# Nanobody mutations against a Verrucomicrobiota 3D domain-containing protein

The starting design is a 112-residue nanobody (VHH) for which modelling finds no reliable position on the target. That target is a 3D domain-containing protein from Verrucomicrobiota, possibly a single domain of it. All structures and outcomes here are computed predictions, and no affinity is measured.

Target sequence: MRTTAYTHSEGSGCHNALGEYLSGRHVMSAASDWSLFPLGTRFRIADTNEEYVIDDYGIALIGTDTIDLYKPSRLEMKQWGVRHVDIDILQWGSEEQSLKVLAPRCKHRCVQKMVASLQQKKTQGKKELLASLDSKKPQPKKKT

Starting nanobody: EVQLVESGGGLVQAGGSLRLSCVASGITFGDNITAWYRQPPGNERDWVATIFGGNTAYADSVKGRFTVSRDNAKNTLYLQMNSLEPEDTATYYCWDGPYDIWGQGTLVTVSS

This is the structural model for those sequences.
Amino acid sequence: MRTTAYTHSEGSGCHNALGEYLSGRHVMSAASDWSLFPLGTRFRIADTNEEYVIDDYGIALIGTDTIDLYKPSRLEMKQWGVRHVDIDILQWGSEEQSLKVLAPRCKHRCVQKMVASLQQKKTQGKKELLASLDSKKPQPKKKT
Amino acid sequence: EVQLVESGGGLVQAGGSLRLSCVASGITFGDNITAWYRQPPGNERDWVATIFGGNTAYADSVKGRFTVSRDNAKNTLYLQMNSLEPEDTATYYCWDGPYDIWGQGTLVTVSS
Repeated sequence: MRTTAYTHSEGSGCHNALGEYLSGRHVMSAASDWSLFPLGTRFRIADTNEEYVIDDYGIALIGTDTIDLYKPSRLEMKQWGVRHVDIDILQWGSEEQSLKVLAPRCKHRCVQKMVASLQQKKTQGKKELLASLDSKKPQPKKKT
Repeated sequence: EVQLVESGGGLVQAGGSLRLSCVASGITFGDNITAWYRQPPGNERDWVATIFGGNTAYADSVKGRFTVSRDNAKNTLYLQMNSLEPEDTATYYCWDGPYDIWGQGTLVTVSS
């Protein structure tokens, strides 16, 4: 995964999208496009063994697969730079909670697009479930 | 084809009330995230209210005065606007999240 770093002296200050303080220890804060990595997604960086939680988003991240990692100092932020790392997903976040948090925040066009993508995934999942419930016993497929 | 059509705008005196309607065709609102926005003259489009499943949310400037609702049998989104003030003067737009589409807007003018 492509990763960057940020610190509390940049962007929205020291609070995440939920109004909670950014975490620089234990489970660290990270930001993403929530249509790819929903709010609450926990992951570990293989090289550093550091554990993160997606608890924020950024306008510049929407439409990208970049994860932005919180670092508690400018030095650590600059030392990280831009890196491609392997990550292990420990737990997927919630698309439903992501939509609930984003619903009152659709002023920016990028946020509207993220919401649309999240809702489309939810709608597609319902269509697939309904199609499977509407089908009778599976028919044997013809072999060639 | 997918369309959203707003109606119910007009001229009203301060302290008055209006109900805006947004009728969808080509799509079904259902439990989709849908919202009202407004664009005051010469200003940017601002968020007003959102309905999502059983949840509603409001901008601070309209909280307690405006109510968003949806009638799925009529495939219609509503905005009940009470205690209107001149600052509420704007073109009001309906938005459907999943299709990312907008209506053409309905003008609300609140006079002193």

Residues are numbered sequentially along each chain, without an antibody numbering scheme. Each design is made from, and compared with, the baseline, meaning the best design so far.

## Binder loops CDR1 and CDR3

With D31E and I33P in place in CDR1, predicted binding falls. One mutation lengthens an acidic side chain and the other constrains the backbone. Neither design docks reliably, so contacts cannot assign the loss to either change.

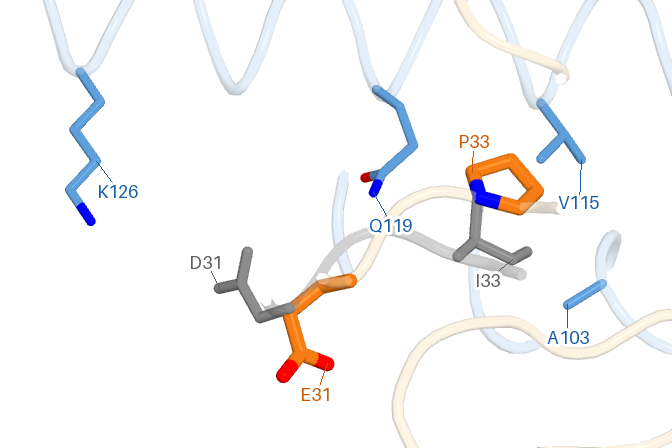
D31E and I33P are shown with target A103, V115, Q119 and K126, with old side chains in gray, new ones in orange and target residues in blue. Here and below, any dashes link polar atoms that lie close in one sampled model; the discussion ignores those that don't recur across predictions.

With G97I in CDR3, the binder ranks below the baseline in predicted binding. A branched side chain replaces flexible glycine and may restrict the loop, but the placement remains too uncertain to tell.

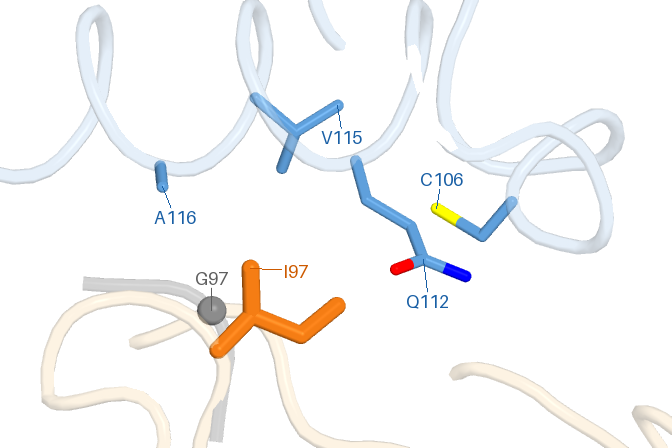
G97I is shown with target C106, Q112, V115 and A116.

Grafting I33M onto the baseline leaves its predicted grip on the target about the same. Methionine keeps this CDR1 position hydrophobic, and the binder still has no settled position. The mutation is not kept.

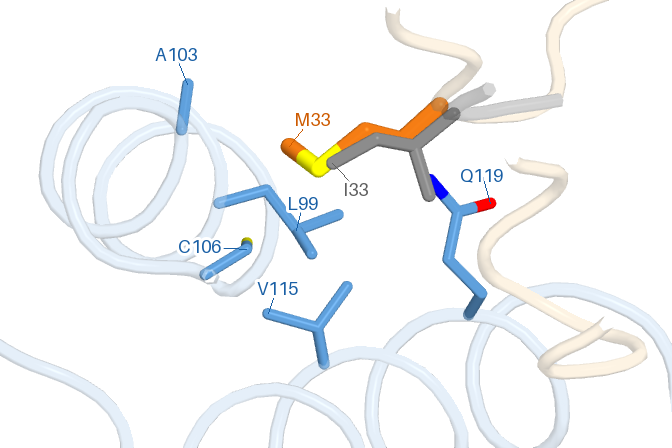
I33M is shown with target L99, A103, C106, V115 and Q119.

In the modelled complex, the I33N variant is predicted to bind less favorably than the baseline. Beside the methionine result, this hints that position 33 prefers a nonpolar side chain, although there are no dependable contacts to confirm it.

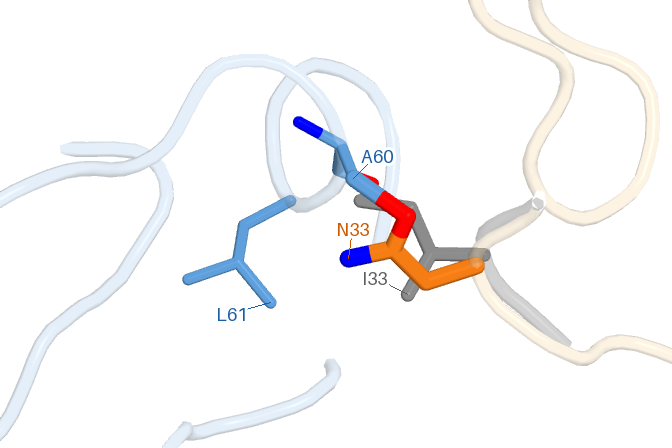
I33N is shown with target A60 and L61, with the old binder laid onto the new pose.

With P98Y in place in CDR3, predicted binding rises sharply, and the nanobody now docks in a defined way. Y98 lies against Q119, Q120 and T123 on a target helix, and its backbone hydrogen-bonds to Q120. The gain may come from the added packing surface, from releasing proline's backbone constraint, or both. This design becomes the baseline.

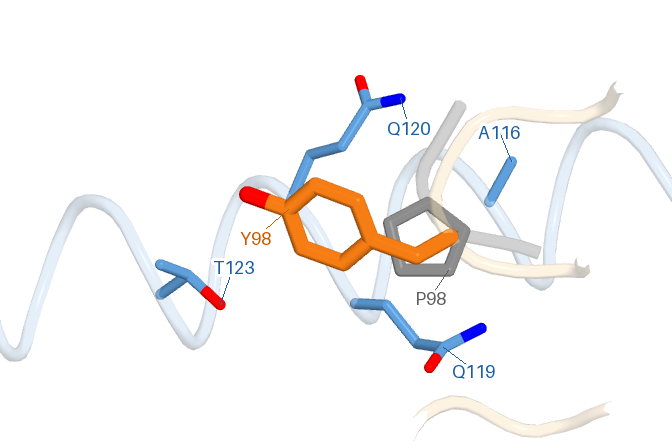
P98Y is shown with target A116, Q119, Q120 and T123.

With G97K and D100Y, both in CDR3, the binder ranks far below the baseline in predicted binding. In the baseline, the G97 backbone hydrogen-bonds to target Q119, and D100 forms a salt bridge with target R109. The variant has no reliable placement. Removing an acid and adding a base plausibly suits this positively charged stretch of the target poorly, but this design cannot separate the two effects.

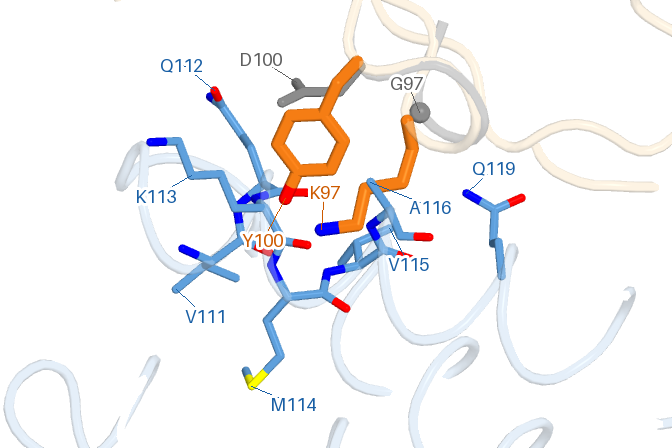
G97K and D100Y are shown with target V111, Q112, K113, M114, V115, A116 and Q119, with the variant laid onto the earlier design's pose.

Grafting G97P onto the baseline greatly loosens its predicted grip. The backbone hydrogen bond to target Q119 gives way to packing against V115 and A116, and the binder shifts. Binder I33 loses its hydrogen bond and packing with Q119, and binder W95 leaves target C106. New contacts, from binder N32 to Q119 and from I33 to V115, evidently do not compensate. Isoleucine, lysine and proline at 97 each occur in a poorer design, suggesting that the loop needs glycine's small size or flexibility.

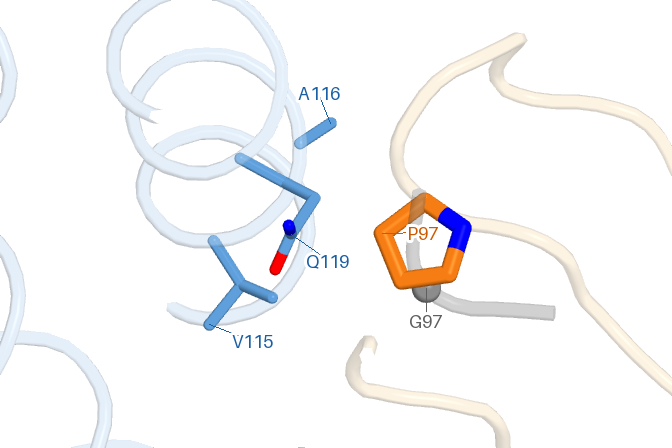
G97P is shown with target V115, A116 and Q119.

## Contacts across the three binder loops

The variant carrying A57D in CDR2 and Y98L in CDR3 is predicted to bind far less favorably than the baseline. Beforehand, A57 touches target P104 and Y98 rests along the helix at Q119, Q120 and T123. Afterwards, the docking is uncertain. A carboxylate beside the nonpolar proline ring could be costly, as could losing the tyrosine ring, and neither effect is isolated here.

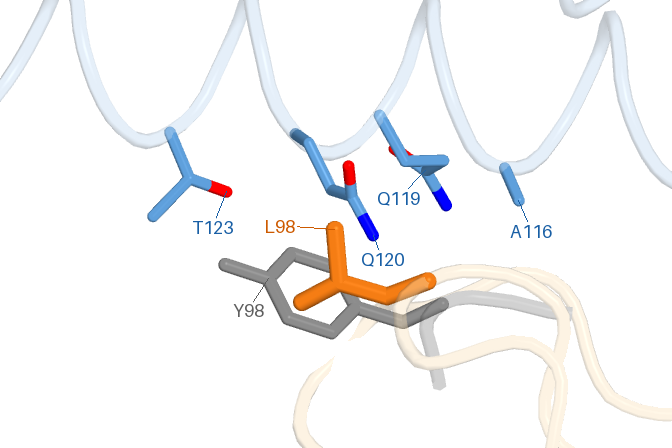
Y98L is shown with target A116, Q119, Q120 and T123.

With D100Y alone in place, predicted binding falls steeply. Tyrosine cannot reproduce the salt bridge to target R109, and the binder loses its defined position, which suggests that the charge pair helps anchor CDR3. This mutation is enough to cause a large loss, so the earlier pairing with G97K says little about lysine itself.

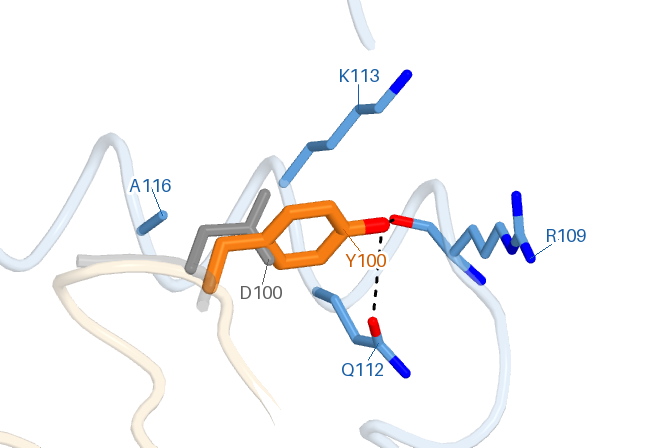
D100Y is shown with target R109, Q112, K113 and A116.

With I33Q, the binder ranks far below the baseline in predicted binding. I33 packs against target L99, A103 and Q119 and makes a backbone hydrogen bond to Q119, whereas the glutamine variant finds no dependable placement. As with asparagine, a polar amide seems a poor fit, probably because the surface it would cover is largely nonpolar.

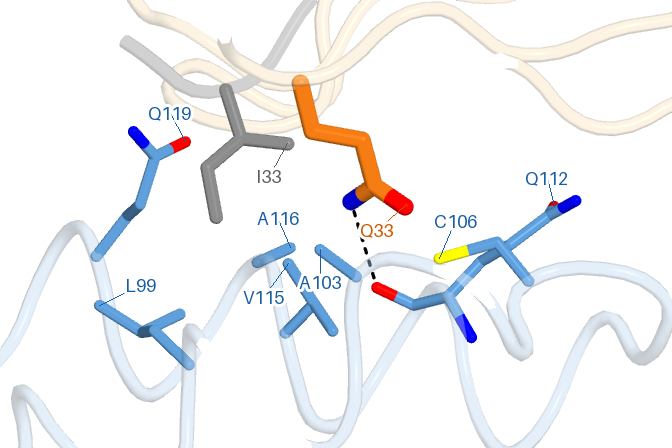
I33Q is shown with target L99, A103, C106, Q112, V115, A116 and Q119.

Grafting I33V in CDR1 and F52L in CDR2 onto the baseline greatly weakens its predicted grip. I33 and F52 both contact target A103 in the baseline, and the variant no longer docks reliably. Both replacements are hydrophobic but smaller, so they may underfill this shared patch. Their separate contributions are unknown.

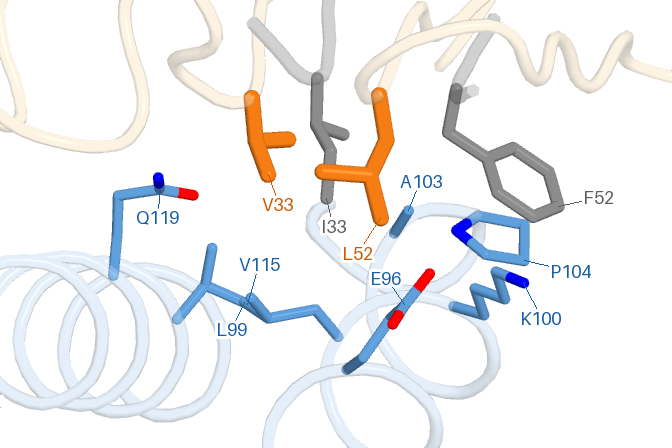
I33V and F52L are shown with target E96, L99, K100, A103, P104, V115 and Q119.

In the modelled complex, the A57F variant is predicted to bind more favorably than the baseline. Alanine reaches only target P104, while phenylalanine covers A103 as well, and aromatic rings often stack well against proline. Packing also appears between binder N32 and target Q119, binder I33 and target V115, and binder F52 and target L99, suggesting a closer overall fit. A57F joins P98Y in the baseline.

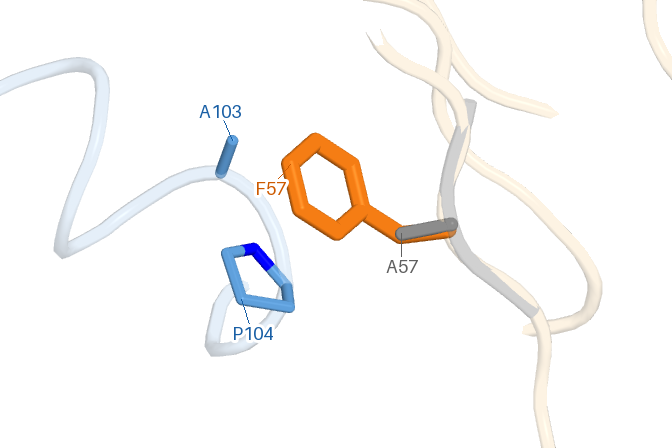
A57F is shown with target A103 and P104.

With F52N in place, predicted binding falls. F52 spans target L99, K100 and A103, but the shorter, polar asparagine reaches only A103. Binder I33 also loses A103 and V115, and binder N32 loses Q119. The ring at 52 therefore seems to support CDR1 packing in addition to making its own contacts.

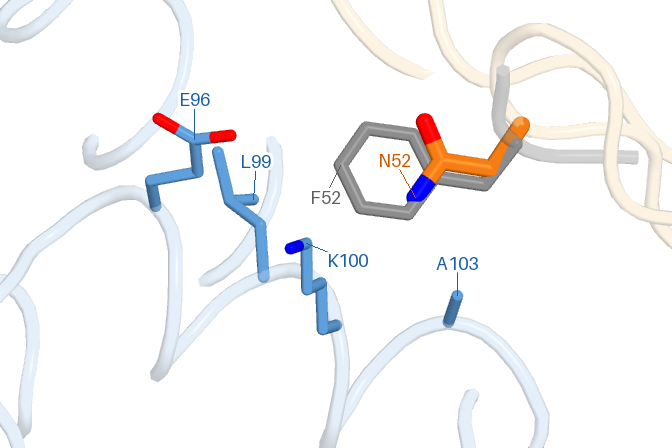
F52N is shown with target E96, L99, K100 and A103.

With Y98L alone, the binder ranks alongside the baseline in predicted binding. Leucine gives up target T123 but retains the packing against Q119 and Q120 and the backbone hydrogen bond to Q120, so an aromatic ring appears dispensable here. This points toward A57D as the cause of the earlier loss, although the baseline now carries F57 and may be more tolerant. Y98 stays.

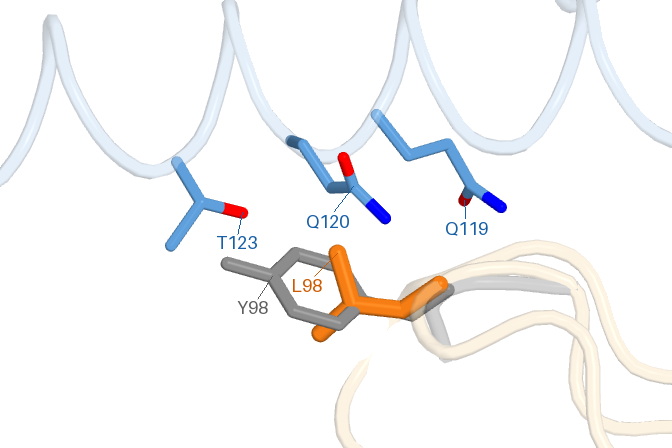
Y98L is shown with target Q119, Q120 and T123.

## CDR2 and the neighboring CDR1 contacts

Grafting F52I onto the baseline greatly loosens its predicted grip. Isoleucine keeps target L99 but loses K100 and A103. Binder I33 loses L99 and its backbone hydrogen bond to Q119, and binder N32 also parts from Q119. In exchange, the backbone of binder D31 bonds to Q119, and binder F57 meets K100. The drop is larger than with polar asparagine, so hydrophobicity alone seems insufficient at 52, and the ring's shape and reach probably matter.

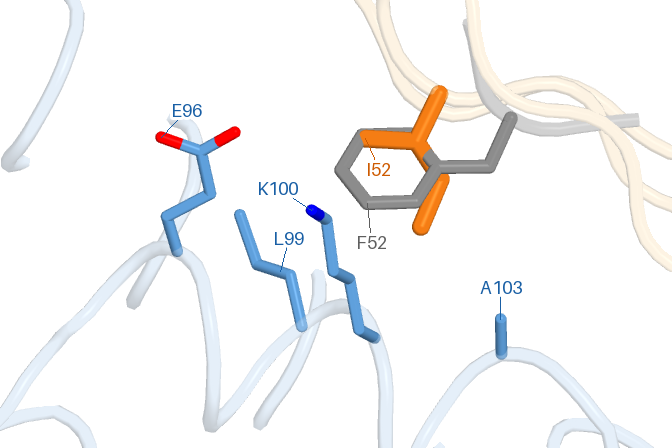
F52I is shown with target E96, L99, K100 and A103.

In complex with the target, the F57M variant is predicted to bind far less favorably than the baseline. Methionine touches the same target residues, A103 and P104, so its own contacts do not explain the drop. Elsewhere, binder Y37 loses its hydrogen bond to target Q112, binder F52 leaves A103, and binder N32 leaves Q119. A rigid ring may hold the surrounding interface in place better than a flexible chain does.

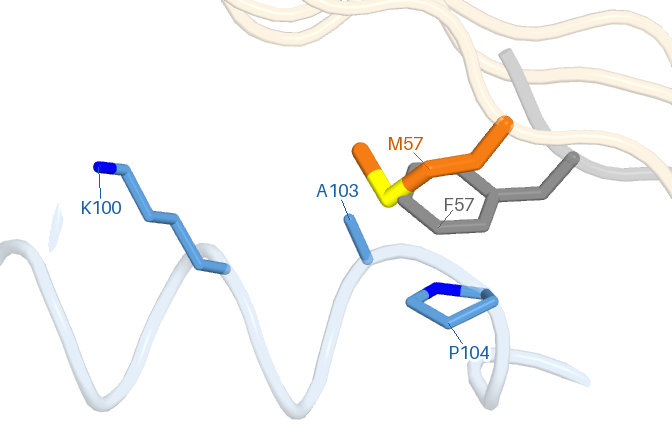
F57M is shown with target K100, A103 and P104.

With I33M and F52Y in place, predicted binding rises. M33 keeps the packing against target L99, A103 and V115 and the backbone hydrogen bond to Q119, but no longer packs against Q119. Y52 retains L99 and K100, trades A103 for E96, and hydrogen-bonds to target E96 and K122. Packing is lost between binder N32 and target Q119, and between binder W95 and target C106. The tyrosine hydroxyl is a plausible source of the gain, but neither mutation can be credited alone, since the neutral I33M result comes from a baseline that does not dock reliably. Both are kept.

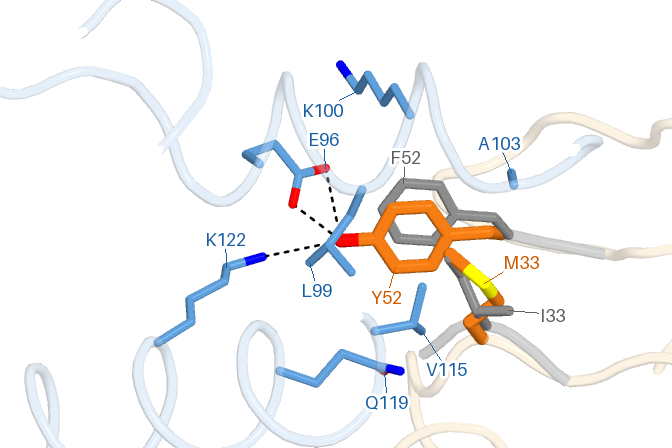
I33M and F52Y are shown with target E96, L99, K100, A103, V115, Q119 and K122.

## The complete interface

The best design overall carries I33M, F52Y, A57F and P98Y. It is predicted to bind far better than the starting nanobody, and its interface is modelled with confidence.

Final nanobody: EVQLVESGGGLVQAGGSLRLSCVASGITFGDNMTAWYRQPPGNERDWVATIYGGNTFYADSVKGRFTVSRDNAKNTLYLQMNSLEPEDTATYYCWDGYYDIWGQGTLVTVSS

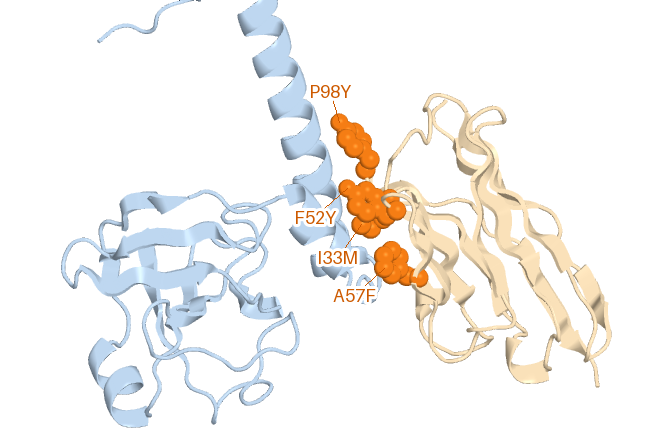
The whole final complex is shown with the target in pale blue, the binder in pale orange and the side chains that differ from the start as orange spheres.

The site comprises helical target residues between E96 and T123, together with loop residues P104, C106 and K107. The binder's framework contributes substantially. Y37 packs against C106 and hydrogen-bonds to its backbone and to Q112, D46 forms a salt bridge with K107, W47 rests on P104, and W102 meets Q112. In the binder's loops, T50 packs against A103 and bonds to its backbone, while W95 covers Q112 and V115. None of these positions is mutated, so their preferences remain untested.

The predictions favor a sizeable nonpolar side chain, isoleucine or methionine, at binder position 33 over target L99, A103 and V115. They favor aromatic rings in CDR2, with phenylalanine at 57 against A103 and P104, and tyrosine at 52, alongside M33, reaching E96 and K122. In CDR3, they favor glycine at 97, tyrosine or leucine at 98 against Q119 and Q120, and aspartate at 100 opposite R109. They disfavor polar amides at 33, non-aromatic replacements at 52 or 57, added bulk or rigidity at 97, proline at 98, and loss of the negative charge at 100.